Designing a minibinder for the iron-sulfur subunit of a bacterial ubiquinol-cytochrome c reductase

This site on the iron-sulfur subunit of a bacterial ubiquinol-cytochrome c reductase poses a problem of mixed chemistry. Leucines and a tryptophan lie among arginines, a lysine, a histidine and several acidic residues, mostly on loops and strands. A binder has to cover nonpolar surface while leaving the neighbouring charges either solvated or paired. All structures and effects described here are computed, and none comes from a binding measurement.

Target sequence: MGLKTVVYFLPRPPKKVFVKAEELPPAGTLKVKEEFFMVRPSDGHLRILSRRCPHLGCTVNYSSGEDLFICPCHQSRFALTGAYLSGPAKKDLVKIKWEKVEGGIILEIPG

Starting minibinder, 79 residues: QNKKLVDKAFLTFLEILPAKEDGDEKELDKVYDELFDIVEKVSLSEFIKYNNDYAFINFIKDMRKNPEKYRKHHKKHHQ

Predicted structure:
């Protein structure tokens, strides 16, 4: 067993990400990042959702045509709130906590 | 400087949803108190000057017009 094989099975550490205030989406819109969605409902607050599907960990995508989050692996569907709608996931998308700091926010992405 | 206060108010405004979704009433009260501290120091025209986000500005207007909706009374001494 090589060292690379052991690394594949170890849990990844959580990581912190800084987002500048000017990079946050306008009210009523969303932005898709590599590991998370940033969603601002029309009331203008902020929700950050993990893109990791709760079924098997595939990366969930945004469908502009359906205005939903859809997992490409088994077609689980989620509302923009992260709420489970249909498919095998049967769980909501994980909400990522963040803290305000000067100039923006810091959020922690689970490993 | 008022720009820094407006920037802080905007980030504080964004915290309302997670505080509500967590059911953390103590955190929500803290968020509203921080917003009121800034709203008392900065005019509406100064808010608009530095941040034209429609939802944020409408929320600031509502806080100014209806402060009792967001401001908690101090609890009476025990009981």

The starting binder meets the target mainly through helix 1, with further contacts from helix 2 and a loop. Each variant is built on the baseline, the best design so far, and compared with it. Every replacement is in the binder.

1. Phenylalanine 10 to leucine and leucine 14 to phenylalanine, both in helix 1, greatly reduce predicted binding. In the baseline both positions touch target Arg40, and binder Leu14 also meets target His45, Leu46 and Trp98. The variant cannot be placed reliably on the target. Composition is unchanged, which suggests that where the bulk sits matters.

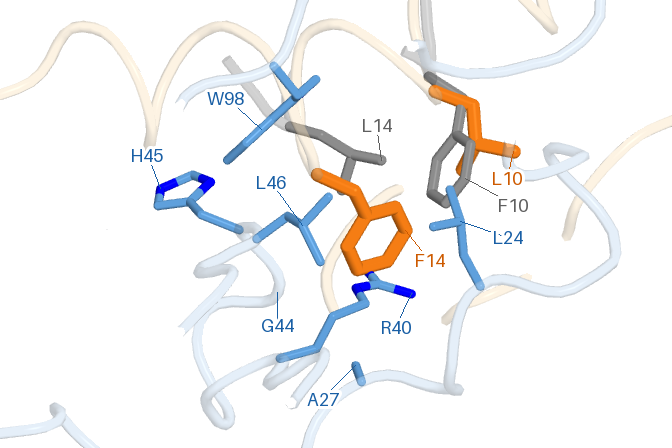
Phenylalanine 10 to leucine and leucine 14 to phenylalanine, overlaid on the baseline pose, with old side chains gray, new ones orange and target residues, including Arg40, His45, Leu46 and Trp98, blue. The close-ups each come from a single predicted structure, whose polar contacts are dashed; a bond that most other predictions lack is treated as absent in the text.

2. With leucine 14 to serine and isoleucine 16 to methionine, the design ranks far lower. Serine is probably too small and polar to replace leucine against target Leu46 and Trp98, while methionine alters a contact with target His45. No dependable binding mode emerges, and the two effects cannot be separated.

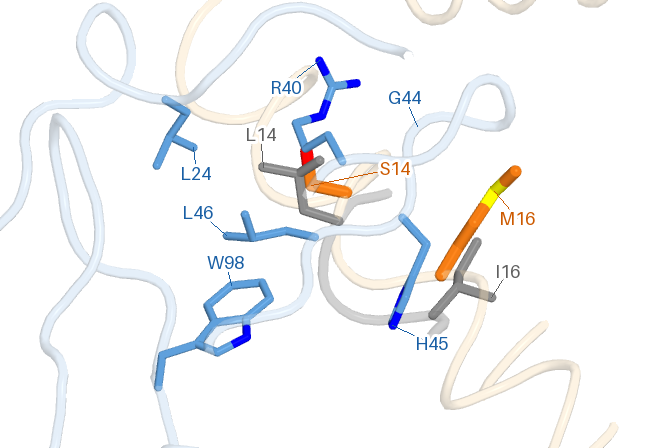
Leucine 14 to serine and isoleucine 16 to methionine, with target Arg40, His45, Leu46 and Trp98.

3. Proline 18 to leucine in helix 1, with alanine 55 to threonine in helix 4, is expected to give a much weaker binder. Binder Pro18 rests against target Trp98, whereas Ala55 only grazes target Ala27, Arg40 and the loop from Ser42 to Gly44. Both side chains grow, but the variant's placement is too uncertain to show whether either causes crowding.

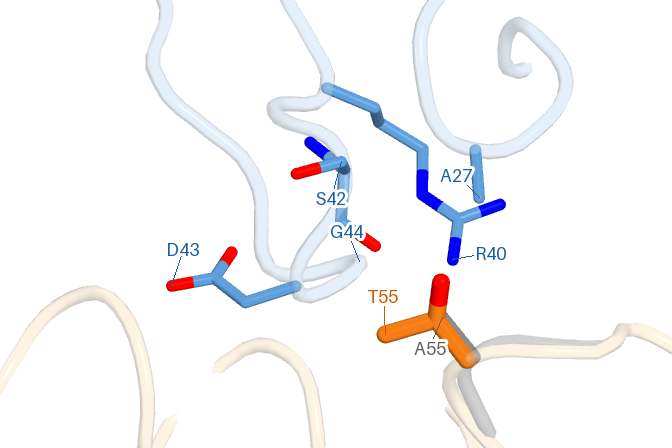
Alanine 55 to threonine on the baseline pose, beside target Ala27, Arg40 and Ser42 to Gly44.

4. Phenylalanine 10 to proline and leucine 17 to methionine make the modelled interface deteriorate sharply. Binder Phe10 lies against target Arg40, and Leu17 against target His45 and Arg47; the variant has no trustworthy pose. Proline removes both the aromatic ring and a backbone hydrogen-bond donor from helix 1, a plausible cause, although methionine may contribute.

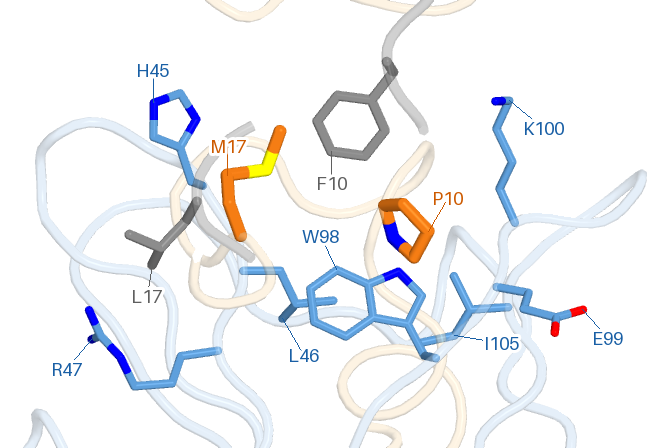
Phenylalanine 10 to proline and leucine 17 to methionine on the baseline pose, with target His45, Arg47 and Trp98.

5. Aspartate 53 to valine, in a binder loop, ranks far lower. The aspartate forms a salt bridge with target Arg40, which valine cannot do, and the docking becomes uncertain. This arginine appears to need a charged partner.

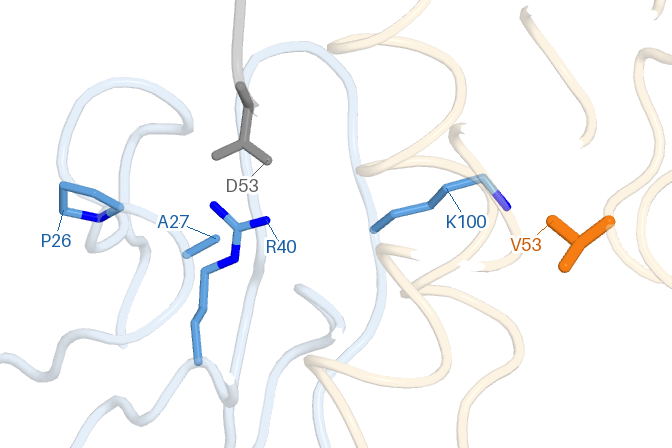
Aspartate 53 to valine, superimposed on the baseline near target Pro26, Ala27 and Arg40.

6. After phenylalanine 13 to lysine and alanine 55 to proline, predicted binding is greatly reduced. Binder Phe13 touches target Gly44 and His45, with a backbone hydrogen bond to the latter; the new contacts cannot be assigned. Lysine brings positive charge toward a basic patch and proline may disturb helix 4, so either could be responsible.

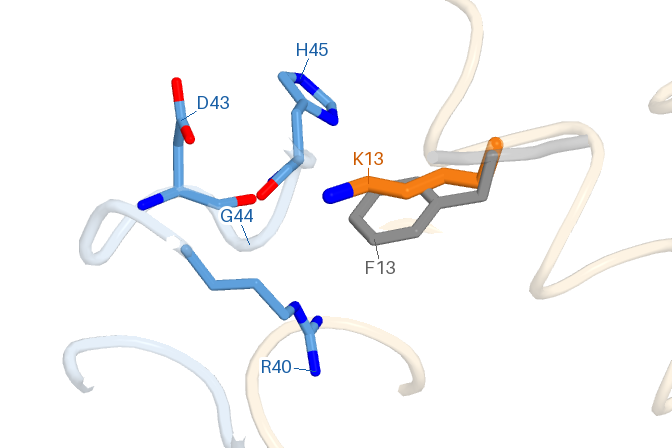
Phenylalanine 13 to lysine on the baseline pose, with target Arg40, Asp43, Gly44 and His45.

7. The variant with leucine 11 to aspartate, in helix 1, is predicted to bind much more weakly. The leucine sits against target Lys100 and Gly104. Aspartate might seem a natural partner for lysine, yet no credible complex results. The contact probably depends on nonpolar packing, for which a short, strongly hydrated side chain is ill suited.

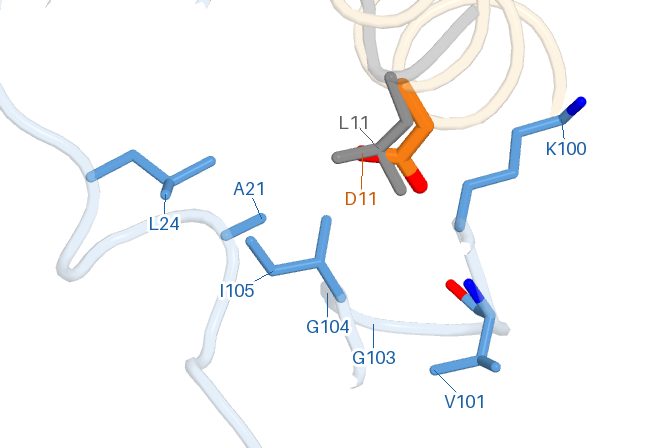
Leucine 11 to aspartate on the baseline pose, among target Ala21, Leu24, Lys100 and Gly104.

8. Glutamate 15 to arginine, also in helix 1, ranks far lower. The glutamate lies along target Lys100 and forms a salt bridge with it. Arginine still touches that lysine and also reaches target Trp98, but places two positive charges close together. Binder Phe13 also loses its backbone hydrogen bond to target His45. The added packing apparently cannot repay these costs.

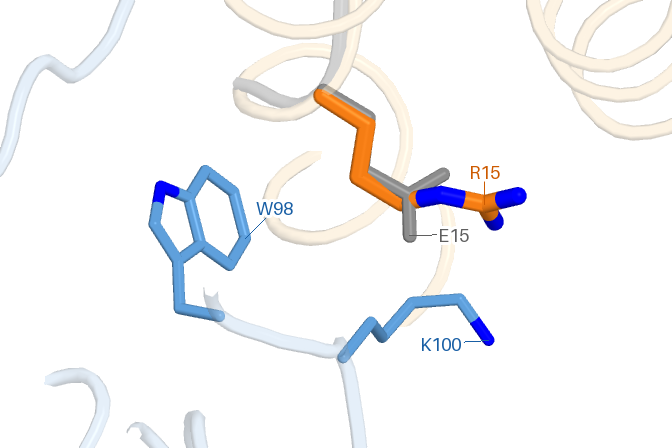
Glutamate 15 to arginine beside target Trp98 and Lys100.

9. Isoleucine 16 to glutamate greatly reduces predicted binding. In the baseline this helix 1 side chain leans on target His45; with glutamate, the binder's position is unresolved. Losing nonpolar contact with the histidine ring is a possible explanation.

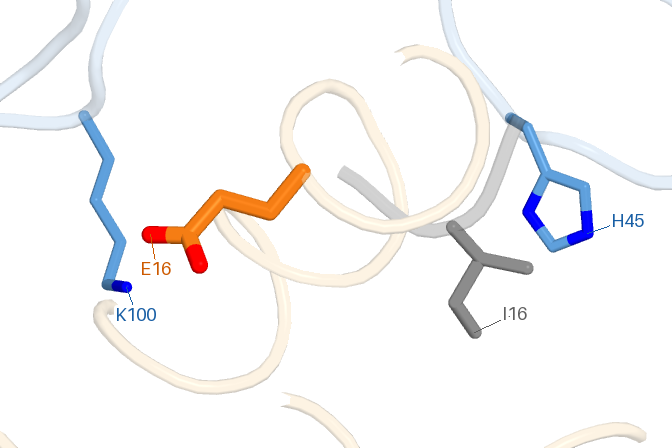
Isoleucine 16 to glutamate, overlaid on the baseline with target His45 and Lys100.

10. Glutamate 21 to glutamine, further along helix 1, is expected to make a far weaker binder. The glutamate forms a salt bridge with target Arg47, and the variant finds no settled placement. Because glutamine keeps nearly the same size and can still hydrogen bond, the result points to the charge itself.

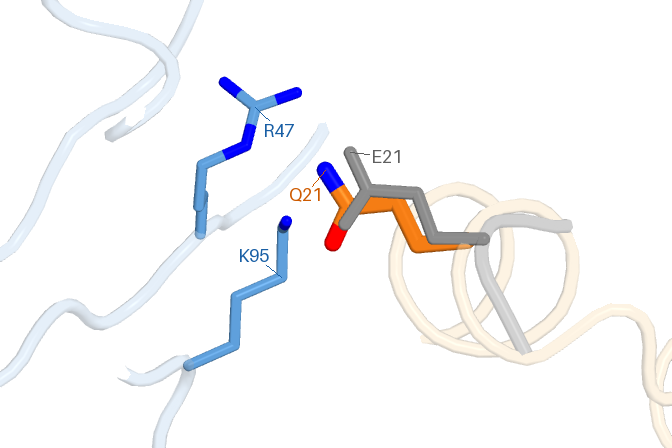
Glutamate 21 to glutamine on the baseline pose, with target Arg47 and Lys95.

11. With threonine 12 to leucine in helix 1 and alanine 55 to glutamine in helix 4, the modelled interface deteriorates severely. Binder Thr12 only brushes target Lys100, and binder Ala55 is similarly peripheral. The variant cannot be docked with confidence, and these slight contacts do not explain why.

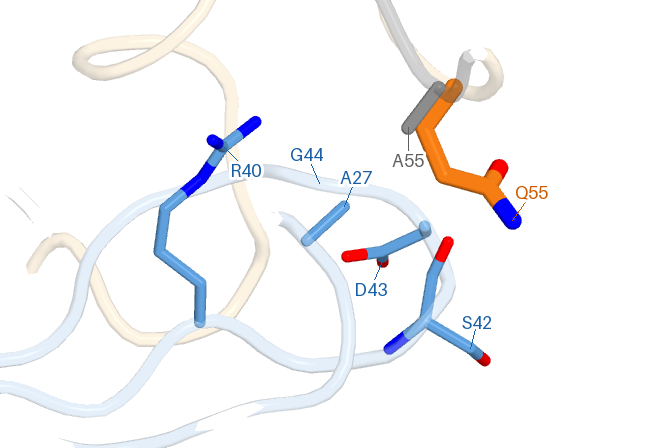
Alanine 55 to glutamine on the baseline pose, near target Ala27, Arg40 and Ser42 to Gly44.

12. Leucine 11 to phenylalanine ranks lower. The ring keeps leucine's contacts with target Lys100 and Gly104 and adds target Ala21, Leu24 and Ile105, so the contacts alone do not explain the decline. The penalty is smaller than with aspartate, suggesting that this position prefers a nonpolar side chain of about leucine's size.

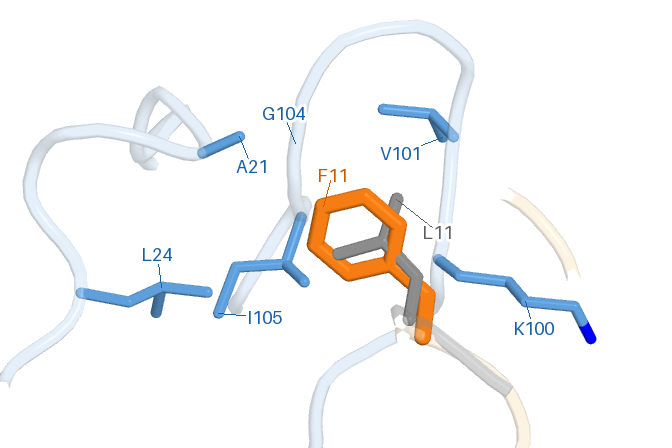
Leucine 11 to phenylalanine among target Ala21, Leu24, Lys100, Gly104 and Ile105.

13. For aspartate 53 to glycine, predicted binding is much reduced. Glycine offers target Arg40 no salt bridge and may loosen the binder loop; no reliable pose remains. That glycine and valine both fare poorly implicates the missing carboxylate more than side-chain bulk.

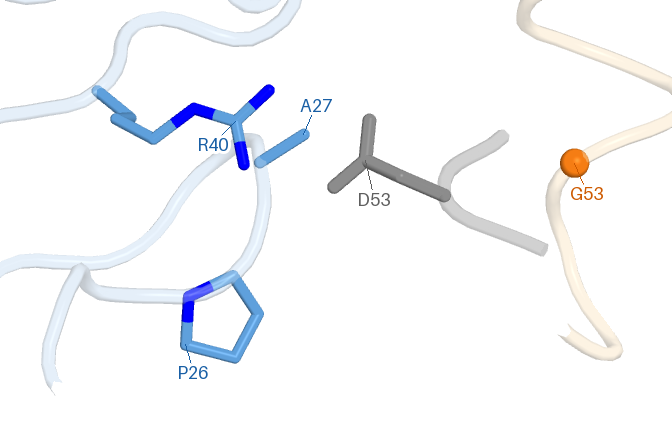
Aspartate 53 to glycine on the baseline pose, with target Pro26, Ala27 and Arg40.

14. Leucine 14 to phenylalanine, now on its own, ranks far lower. The ring retains target Arg40, Leu46 and Trp98, but exchanges His45 for Leu24 and Gly44, and the binder shifts. Binder Phe13 and Ile16 lose their hold on target His45, including the backbone hydrogen bond, while binder Pro18 moves onto that histidine and Leu17 reaches target Asp43. The larger side chain seems to fit only by displacing the helix.

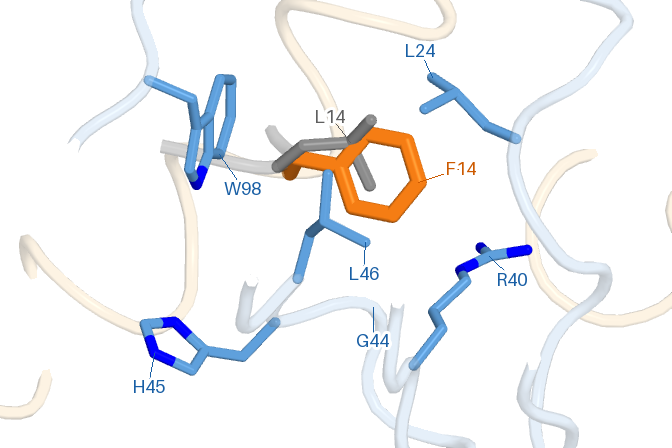
Leucine 14 to phenylalanine with target Leu24, Arg40, Gly44, His45, Leu46 and Trp98.

15. With isoleucine 16 to asparagine, the design is predicted to bind far more weakly. A polar amide replaces the hydrocarbon against target His45, and the binding mode is again uncertain. Since asparagine is neutral, the earlier glutamate result probably reflects lost nonpolar character more than added charge.

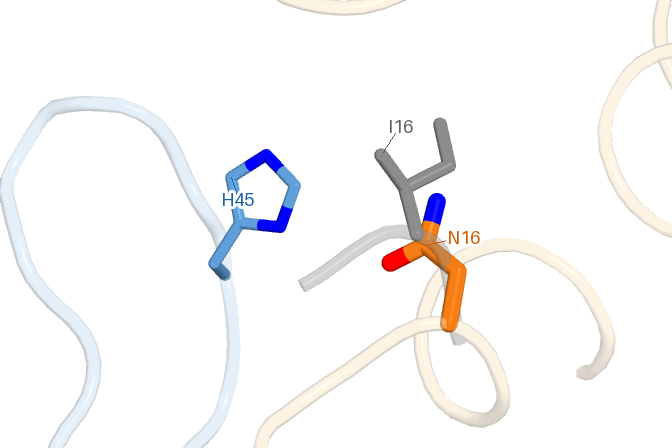
Isoleucine 16 to asparagine beside target His45.

16. Valine 31 to leucine, in helix 2, greatly improves predicted binding, and this variant becomes the baseline. Neither side chain makes lasting contact with the target. Elsewhere, binder Thr12 gains a hydrogen bond to target Lys100, and binder Leu17 meets target Gly44. Against this, binder Asp7 approaches the like charge of target Glu22, binder Phe13 loses its packing and backbone hydrogen bond with target His45, and binder Leu14 leaves target Arg40. These mixed changes do not readily explain so large a gain. Leucine may act indirectly, through better internal packing or its greater helix propensity.

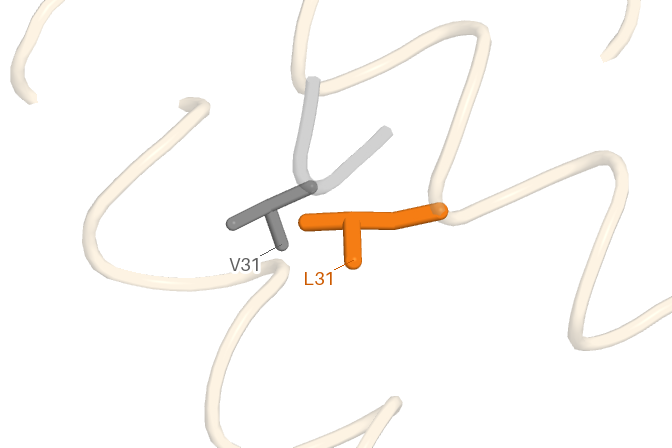
Valine 31 to leucine, with no target residue near enough to be drawn.

17. Aspartate 53 to glutamine ranks far below the new baseline. Here the aspartate hydrogen bonds to the backbone of target Ala27 as well as pairing with target Arg40. Glutamine is polar but longer and uncharged, and it leaves the complex poorly defined. As with valine and glycine, loss of the short carboxylate is the likely cause.

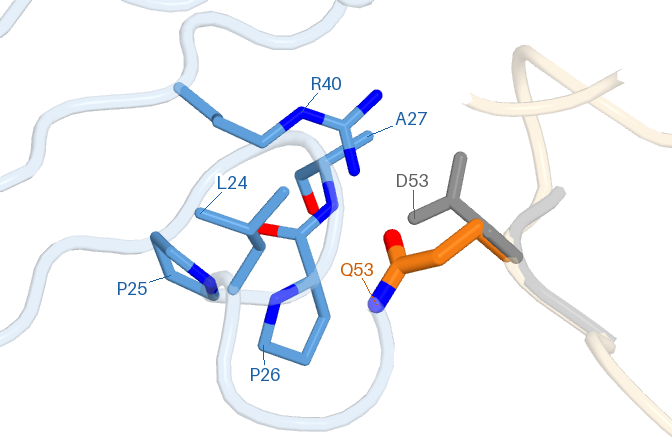
Aspartate 53 to glutamine on the baseline pose, near target Pro26, Ala27 and Arg40.

18. Threonine 12 to isoleucine is expected to yield a much weaker binder. The baseline threonine hydrogen bonds to target Lys100, whereas the variant has no dependable placement. Isoleucine keeps the branched shape but lacks the hydroxyl, suggesting that this polar group matters, although extra bulk could also count.

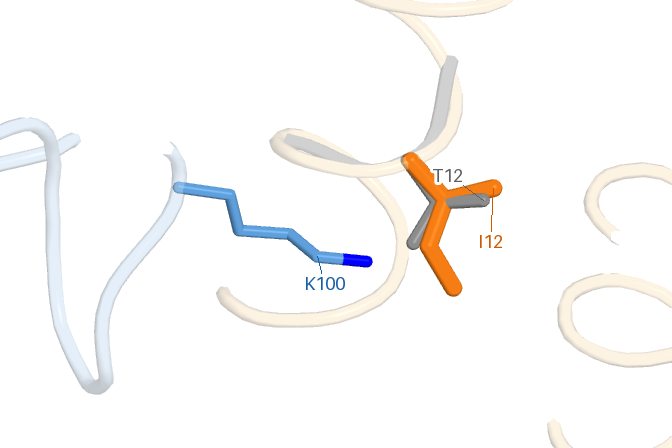
Threonine 12 to isoleucine, superimposed on the baseline beside target Lys100.

19. With proline 18 to aspartate and alanine 55 to valine, the modelled interface improves, and both replacements are kept. In the baseline, binder Pro18 only skims target His45; aspartate instead forms a salt bridge with target Arg47 and may also regularize helix 1. Valine turns alanine's marginal contacts into packing against target Ala27 and Gly44. Binder Leu17 gains a backbone hydrogen bond to target His45, while binder Glu21 loses its packing there. Both replacements make chemical sense, but neither is tested alone, so the credit cannot be divided.

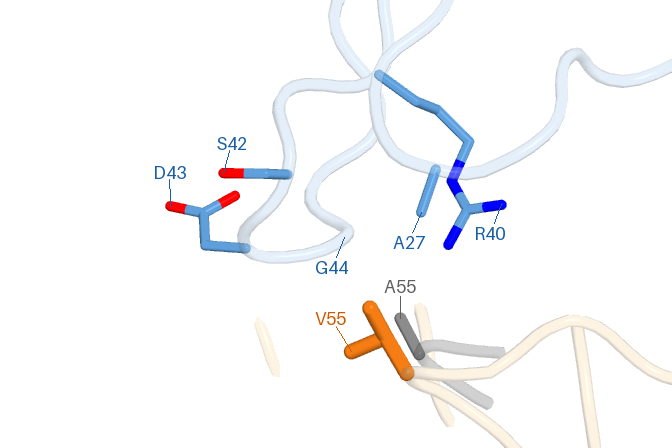
Alanine 55 to valine with target Ala27, Arg40 and Ser42 to Gly44.

The best design overall is variant 19, which carries valine 31 to leucine, proline 18 to aspartate and alanine 55 to valine. It ranks far higher than the start, and its interface is predicted with confidence.

Final sequence: QNKKLVDKAFLTFLEILDAKEDGDEKELDKLYDELFDIVEKVSLSEFIKYNNDYVFINFIKDMRKNPEKYRKHHKKHHQ

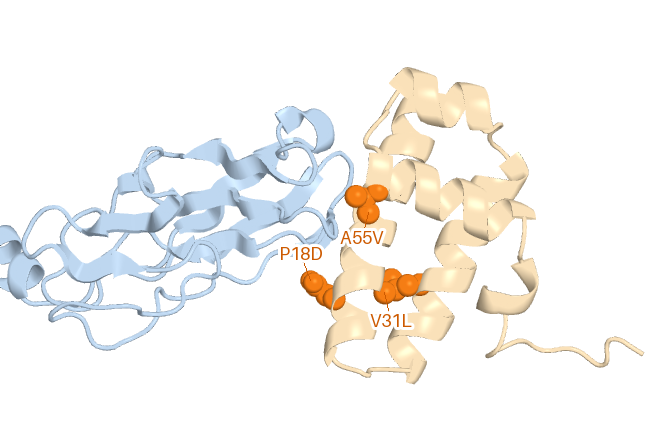
The whole final complex, with the target pale blue, the binder pale orange and the replaced binder side chains Asp18, Leu31 and Val55 as orange spheres.

For this target, the predictions favor a nonpolar face on helix 1. Binder Phe10 covers target Leu24 and Arg40; Leu11 meets target Ala21, Lys100 and Gly104; Leu14 lies against target Leu46 and Trp98; and Leu17 rests on target Gly44 and His45. Leucine is preferred to phenylalanine at both 11 and 14. Leucine is also favored at binder position 31, away from the interface.

Around this face, the predictions favor acidic partners for the target's basic residues: binder Asp53 for Arg40, Glu21 and Asp18 for Arg47, and Glu15 and Glu34 for Lys100, with a further hydrogen bond from binder Thr12. Binder Val55 adds compact packing at target Ala27 and Gly44, though it and Asp18 are supported only as a pair, and Glu34 is never varied. The predictions disfavor removing the charge at binder positions 21 or 53, reversing it at 15, introducing an acid at 11, losing the hydroxyl at 12 and, at least in the starting pose, making position 16 polar.